# Remodelling a minibinder against a bacterial dehydratase

The target was a putative pterin-4-alpha-carbinolamine dehydratase from bacteria. Its site comprised a largely hydrophobic helix face, the edge of an adjoining strand, and a second helix bearing both charged and nonpolar side chains.

Target sequence: MLLHEIAKFRLHQFITLMWAEVDSKLTRTFQFSNFVEAWGFMTKVALLAEKMNHHPEWSNVYNKVEIHLTTHDSGNTVTNKDRELALAIDRLLM

The starting design, a 91-residue minibinder: DSVTFFVSPENLPRVIALAREFLADIQEAIDSGKLSPEEKEEILELLIEFRSYLRAILRSTGGAEDAEDREELRRLIRDAEDRIEEVIASQ

Computed backbone of the complex, before any changes:
């Protein structure tokens, strides 16, 4: 593999650790070993969302989970509620 | 150039570690002396994109408890700029 392709892979790894603000939503994609791990993660996120009374827009395809966080009451913008849920979600992976 | 990130405190050390690894990989590629003109352009694009991401992360961090990480982010930005200049000069 060419050295610059290794760097490209590294840049991708770097990006996947963060929530990016895209179209006024905090967005992150998570990838797991299999569907069961993805589903378990989603179940934990659902409980967090209900506890915090703040719910994501999200999708799942097999081992991938895509999560989008925004606050509808603020005119569909990113607020501290979104950041607090994002932090709680990240803590599930520790 | 206006990407905005949220980086949880738990992930920031790993983000910094990966940023260091990226720059090391880039430096190794430059030092090889074997990059084609096309590969140099690809490296330059990666560096510019990486620099914009580091700047976005720095903008998302604040407060005294982040001071060491913020200083490291500034150092990494300077390192990226140095690599950009090095690649441009080699073209």
């Amino acid at each position: 593999m060419l050295l610059h392709e290794i760097a490209k892979f590294r840049l991708h790894q770097f990006i996947t650790l963060m929530w990016a603000e895209v179209d006024s939503k905090l967005t992150r994609t998570f990838q797991f070993s299999n569907f069961v791990e993805a589903w378990g993660f989603m179940t934990k996120v659902a409980l967090l969302a209900e506890k915090m009374n703040h719910h994501p827009e999200w999708s799942n395809v097999y081992n991938k989970v895509e999560i989008h966080l925004t606050t509808h009451d603020s005119g569909n913008t990113v607020t501290n509620k979104d950041r607090e849920l994002a932090l709680a979600i990240d803590r599930l992976l520790m | 150039d206006s990407v905005t990130f949220f980086v949880s405190p738990e992930n920031l050390p790993r983000v910094i570690a990966l940023a260091r690894e990226f720059l090391a990989d880039i430096q190794e590629a430059i030092d090889s002396g074997k990059l084609s003109p096309e590969e140099k352009e690809e490296i330059l694009e990666l560096l510019i994109e990486f620099r914009s991401y580091l700047r976005a992360i720095l903008r998302s961090t604040g407060g005294a408890e982040d001071a060491e990480d913020r200083e490291e982010l500034r150092r990494l930005i300077r390192d990226a700029e140095d690599r950009i200049e090095e690649v441009i000069a080699s073209q």

Two binder helices lay against the target's stretch from L3 to M18, while the binder's first strand made backbone hydrogen bonds with target W19 and E21. All structures, and all verdicts on whether a change helped, hurt or left binding alone, were computed rather than measured. Each variant was built on the current lead, the best design up to that point, and compared with it.

## 1. R14→W + I57→M

In the binder's first helix, R14 rested on target L17; in its second, I57 touched target F14 and M18. The two replacements were predicted to weaken binding and were dropped.

M57 kept both partners, but W14 only grazed L17 despite its size, and binder L18 lost contact with target F14. The rigid indole may have fitted less well than arginine's flexible chain, though the two effects were not separated.

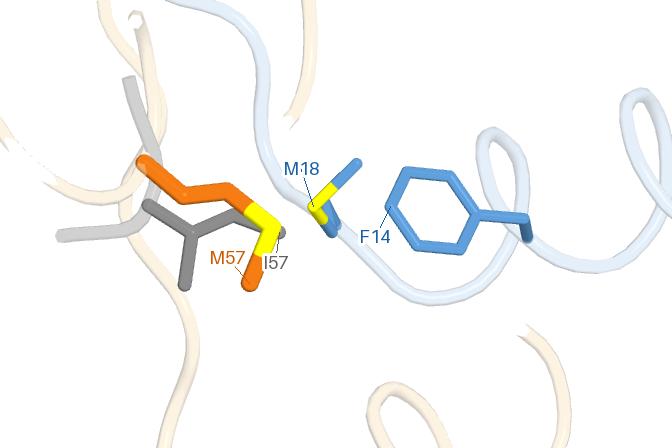
I57→M beside target F14 and M18, with the old side chain in gray, the new one in orange and target residues in blue. In every panel, a dashed line is a polar contact in that particular model; the text goes by what most predictions agree on, which may be fewer bonds.

## 2. N11→M + Y53→S

Binder N11, early in the first helix, hydrogen-bonded to the backbone of target L17, while Y53 in the second helix covered target L11, F14 and I15. This variant was expected to be a stronger binder and became the current lead.

M11 gave up the hydrogen bond and lay against target L17, D90 and M94. The small S53 touched only target F14, but binder L46 and E49 picked up L11 and I15, respectively. Methionine bridging two nonpolar target side chains offered one plausible explanation, and relief of crowding around position 53 another.

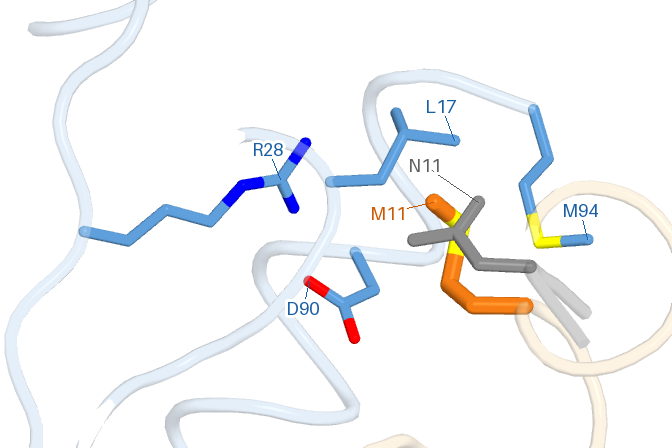
N11→M among target L17, R28, D90 and M94.

## 3. I43→L + F50→Y

Both positions lay in the binder's second helix, I43 against target H4 and F50 against target L11 and F14. By the model, the variant was far less likely to bind, so the current lead stood.

Y50 retained the ring's partners, whereas L43 found no stable contact. The binder's first helix also suffered, with A19, F22 and D25 losing target F14, L11 and A7, respectively. Either the altered branching or the added hydroxyl may have disturbed how the two helices sat together on the target.

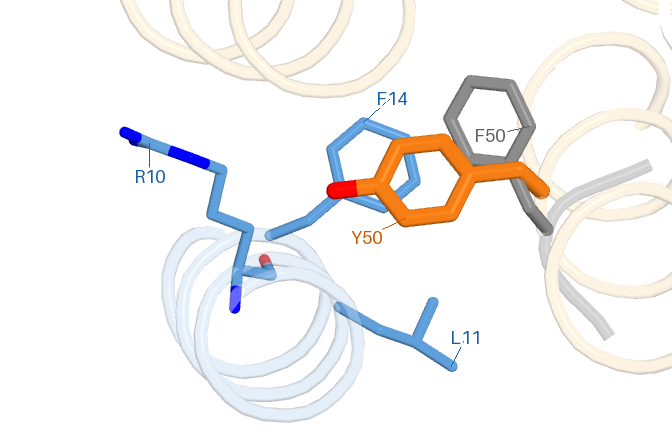
F50→Y with target R10, L11 and F14.

## 4. F5→I + E49→L

F5, on the binder's strand, touched target M18 and A20, and E49 in the second helix leaned on target L11 and I15. Predicted binding was essentially unchanged, and neither replacement was kept.

I5 reached M18 but not A20, while L49 met the same residues as the glutamate had. Glutamate's methylenes may already have supplied what that patch could use, or a gain at one position may have offset a loss at the other.

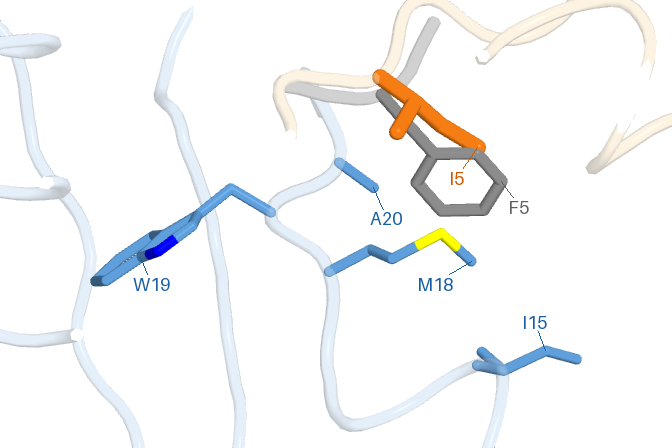
F5→I near target I15, M18, W19 and A20.

## 5. F6→Y + E10→Q

Binder F6 paired its backbone with target W19 and set its ring among W19, L26, R83 and A86. In the first helix, binder E10 formed a salt bridge with target R91 and touched M94. The model found the variant about as likely to bind, leaving the current lead in place.

Y6 reproduced the phenylalanine's contacts, suggesting room for a hydroxyl. Q10 kept M94 but lost R91, so that salt bridge appeared dispensable in this combination.

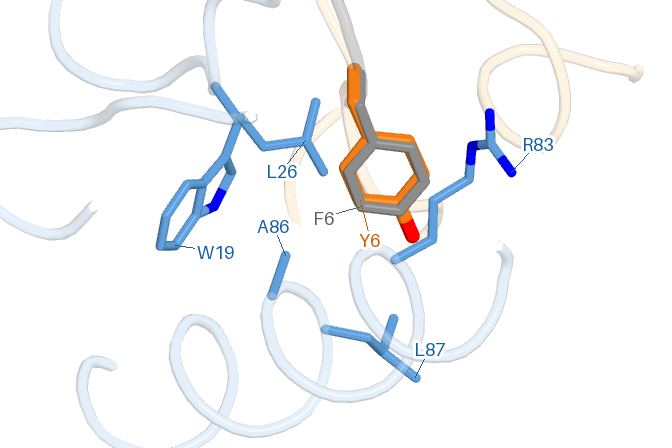
F6→Y surrounded by target W19, L26, R83, A86 and L87.

## 6. F6→Q + R14→Y

Here glutamine replaced the binder ring lodged among target W19, L26, R83 and A86, and tyrosine replaced the arginine lying on target L17. The result was expected to be a much weaker binder and was discarded.

Q6 preserved the strand pairing and added a hydrogen bond to the backbone of R83, but no longer packed against W19 or A86. Y14 merely brushed target L17 and M94, and binder E42 came near the like charge of target E5. The new hydrogen bond probably could not repay the lost nonpolar packing.

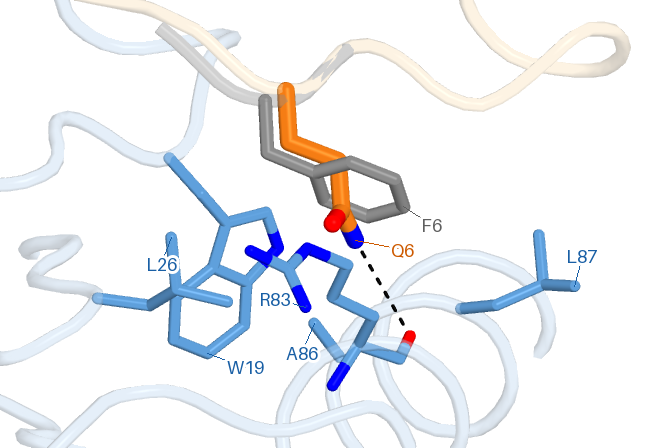
F6→Q with target W19, L26, R83, A86 and L87.

## 7. T4→K + E21→D + D25→A

Binder T4 paired through its backbone with target E21. The binder's own E21 and D25, in the first helix, both formed salt bridges with target R10, and D25 also touched target I6 and A7. Together the replacements were predicted to strengthen binding, and all three were carried forward.

K4 kept the backbone bond and laid its side chain against target E21, a suitable neighbour for a positive charge. Both R10 salt bridges disappeared, with D21 scarcely reaching it. A25 stayed on I6 and A7, and binder E39 gained a hydrogen bond to target H4. Alanine may have suited its nonpolar patch better than a carboxylate, which is costly to strip of water.

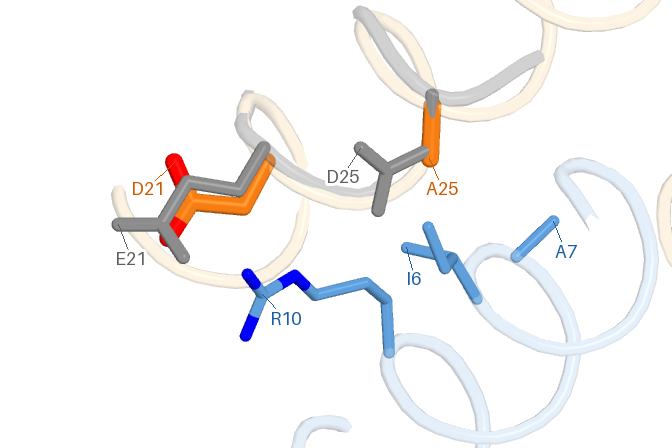
D25→A + E21→D opposite target I6, A7 and R10.

## 8. F5→P + F22→M + E42→R

On the binder, F5 contacted target M18 and A20, F22 in the first helix covered target A7, R10 and L11, and E42 in the second formed a salt bridge with target K8. The model made this variant far less likely to bind, and it was set aside.

It could not be placed reliably on the target, so there were no new contacts to read. On chemical grounds each replacement was suspect: proline can distort a strand, methionine lacks a broad ring, and arginine would face a like charge at K8.

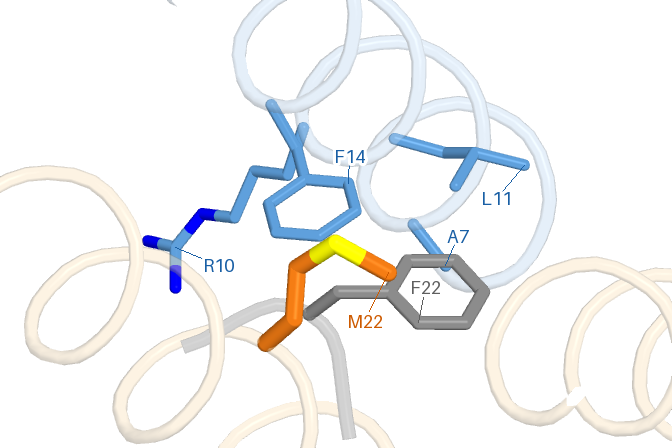
F22→M with target A7, R10, L11 and F14.

## 9. F6→L + A25→D + E42→D

Binder F6 occupied the pocket beside target W19, A25 sat on target I6 and A7, and E42 paired with target K8. Weaker binding was predicted, and the current lead was retained.

L6 touched target L26, R83 and L87 but lost the packing on W19 and A86. The shorter D42 no longer bridged to K8. D25 restored the salt bridge to target R10, which apparently did not make up for those losses.

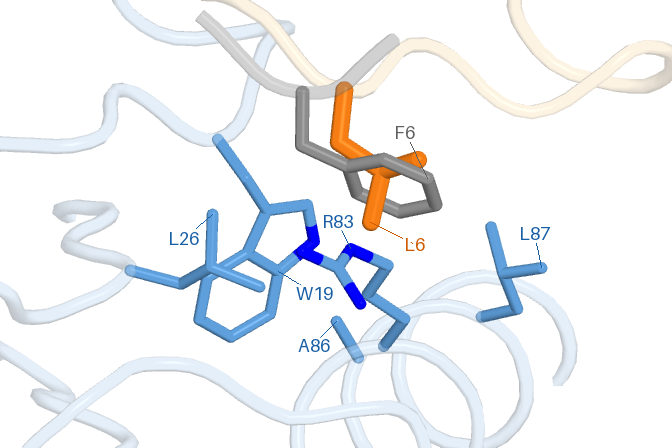
F6→L among target W19, L26, R83, A86 and L87.

## 10. S8→P + I26→V

S8, in the loop between the binder's strand and first helix, only skimmed target L87 and D90. I26, further along that helix, touched target A7. This pair was more likely to bind, by the model, and the variant took over as the current lead.

P8 settled against L87. V26 drew back to a marginal contact with A7, while binder E28 regained target L3. Proline may have both supplied nonpolar surface and stiffened the loop, although the smaller valine could also have helped the helix seat.

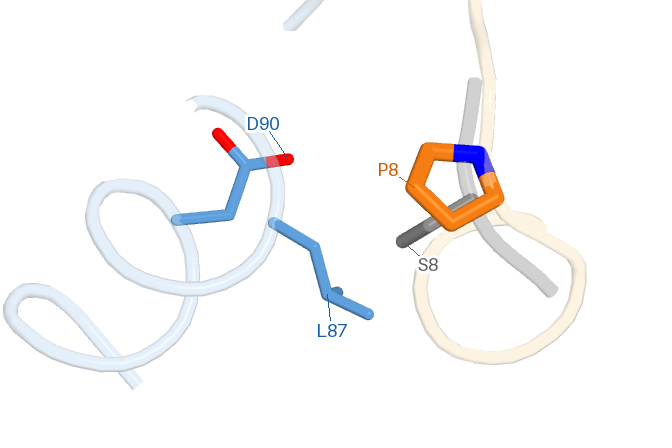
S8→P next to target L87 and D90.

## 11. A25→L + V26→F

These neighbours in the binder's first helix faced target A7, with A25 also touching I6 and V26 making only slight contact. Enlarging both was predicted to weaken binding sharply, and neither was kept.

L25 extended to target L3 and F26 packed against A7, but binder E28 lost L3 and binder E39 lost its hold on target H4. The added bulk probably wedged this end of the interface away from its earlier fit.

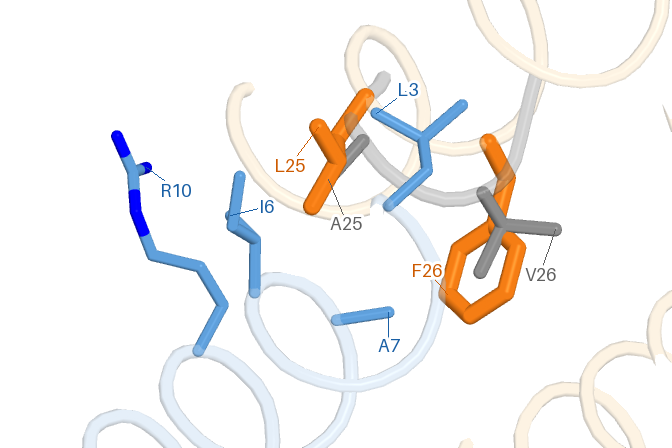
A25→L + V26→F facing target L3, I6, A7 and R10.

## 12. F6→H + P8→R

Binder F6 nestled against target W19, L26, R83 and A86, with P8 close by on target L87. A far weaker binder was expected from these replacements, and the current lead stayed.

No trustworthy bound arrangement emerged, so contacts could not explain the result. A smaller, more polar ring might have filled the pocket poorly, and arginine would have removed proline's restraint on the loop.

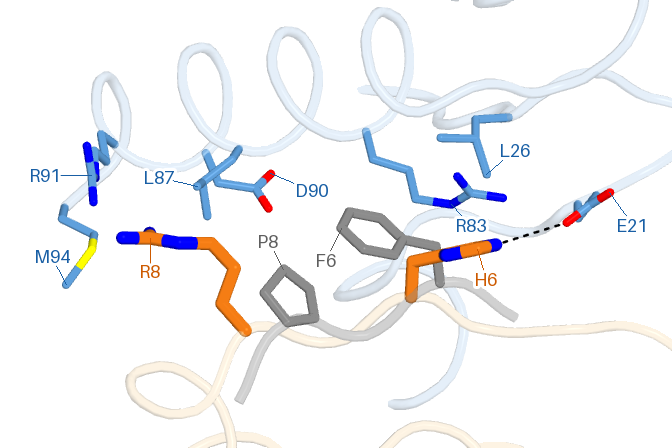
F6→H + P8→R with target residues including L26, R83, L87 and D90.

## 13. K4→L + S53→D

Binder K4 met target E21 through both backbone and side chain, and S53 lay against target F14. By the model, binding became much less likely, and the variant was rejected.

L4 retained only the backbone bond. Binder F6 also lost its packing on target W19, and binder E49 lost target L11. D53 still touched F14, placing a carboxylate against a nonpolar ring. That mismatch and the removal of a positive charge beside target E21 were both plausible costs.

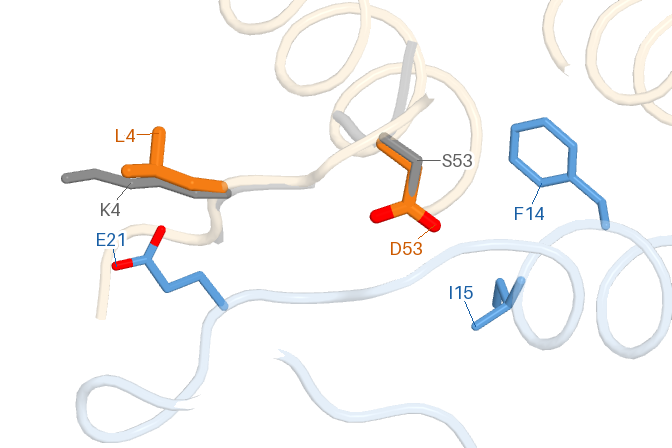
K4→L + S53→D with target F14, I15 and E21.

## 14. V15→A + A29→D + I43→E

In the binder's first helix, V15 fitted among target F14, L17 and M18, and A29 touched target L3. In the second, I43 lay on target H4. The combination was predicted to weaken binding and went no further.

D29 and E43 both hydrogen-bonded to H4, the former through H4's backbone, but binder E39 lost its own bond there. A15 hardly reached F14 or L17 and lost M18. The new polar contacts seemed a poor exchange for valine's hydrophobic packing.

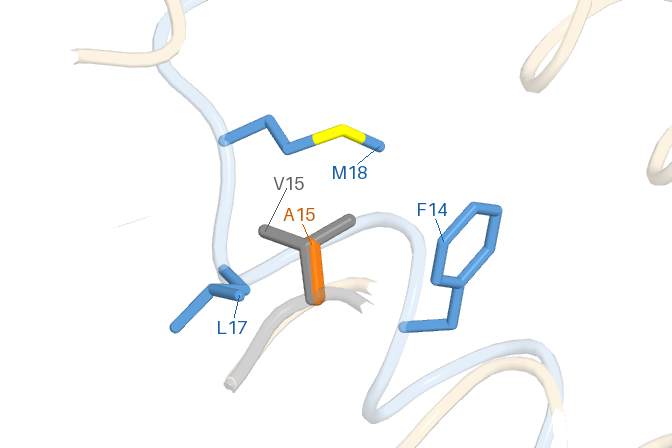
V15→A beside target F14, L17 and M18.

## 15. M11→W + A25→V + L46→W

Binder M11 spanned target L17, D90 and M94, A25 touched target I6 and A7, and L46 in the second helix covered target A7, K8 and L11. With all three enlarged, the design was expected to be a weaker binder and was not adopted.

Each new side chain kept its partners and added more. W11 reached target L93 and hydrogen-bonded to the backbone of L17, V25 reached target L3, and W46 reached target H4. Elsewhere, binder A29 lost L3 and binder E49 lost L11. The contacts alone did not explain the decline, though crowding was a possibility.

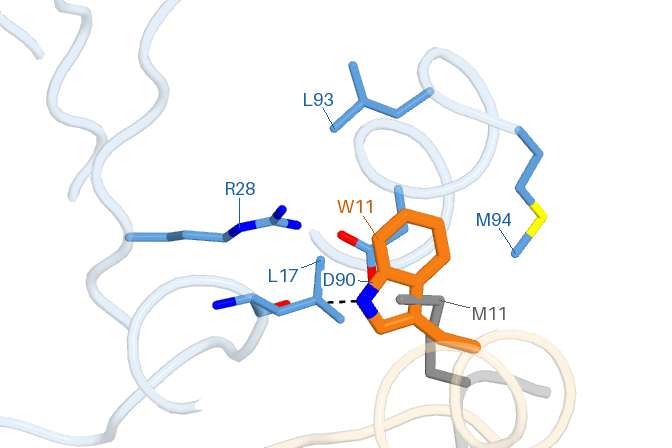
M11→W among target L17, R28, D90, L93 and M94.

## 16. A29→S + F50→Y

Binder A29 touched target L3, and F50 lay across target L11 and F14. Adding a hydroxyl to each left predicted binding about level, and the current lead remained.

S29 gained a hydrogen bond to the backbone of L3, and Y50 kept the ring's contacts. Tyrosine's acceptance here pointed toward I43→L as the trouble in variant 3, although the background and accompanying replacement differed.

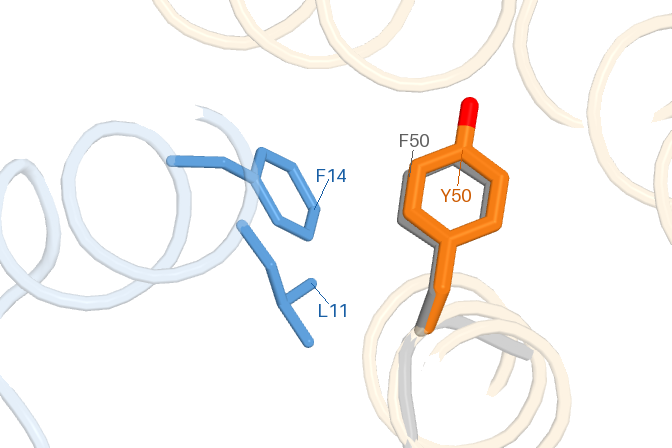
F50→Y against target L11 and F14.

## The resulting design and the target's preferences

The best design overall was variant 10, carrying T4→K + S8→P + N11→M + E21→D + D25→A + I26→V + Y53→S. It was expected to be a far stronger binder than the start, and its interface was modelled with confidence.

Final sequence: DSVKFFVPPEMLPRVIALARDFLAAVQEAIDSGKLSPEEKEEILELLIEFRSSLRAILRSTGGAEDAEDREELRRLIRDAEDRIEEVIASQ

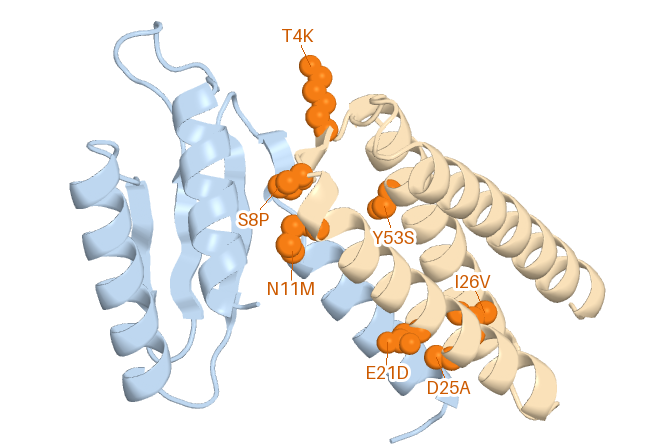
The whole final complex, with the target in pale blue, the binder in pale orange and side chains that differ from the start as orange spheres.

Because replacements always came in groups, preferences at single positions remained inferences. The predictions favored a binder strand paired with target W19 and E21, with lysine at binder position 4 and phenylalanine or tyrosine at 6. Beyond the strand, they favored proline at 8 against target L87 and a flexible, nonpolar methionine at 11 between target L17 and M94.

The hydrophobic centre, target L11, F14, L17 and M18, was covered by binder V15, L18, F22, L46, F50, L54 and I57. Around it, the predictions favored small, uncharged side chains at binder positions 25, 26 and 53, isoleucine at 43 against target H4, and a glutamate at 42 long enough to reach target K8. Salt bridges to target R10 and R91 appeared expendable.

The combinations to avoid, by the model, were those that put glutamine, histidine or leucine at binder position 6, introduced proline into the strand, shrank V15, set an acid against target F14, or added bulk where the helices already fitted closely. Extra contacts or hydrogen bonds were not enough to improve predicted binding when existing packing at the centre or ends of the site gave way.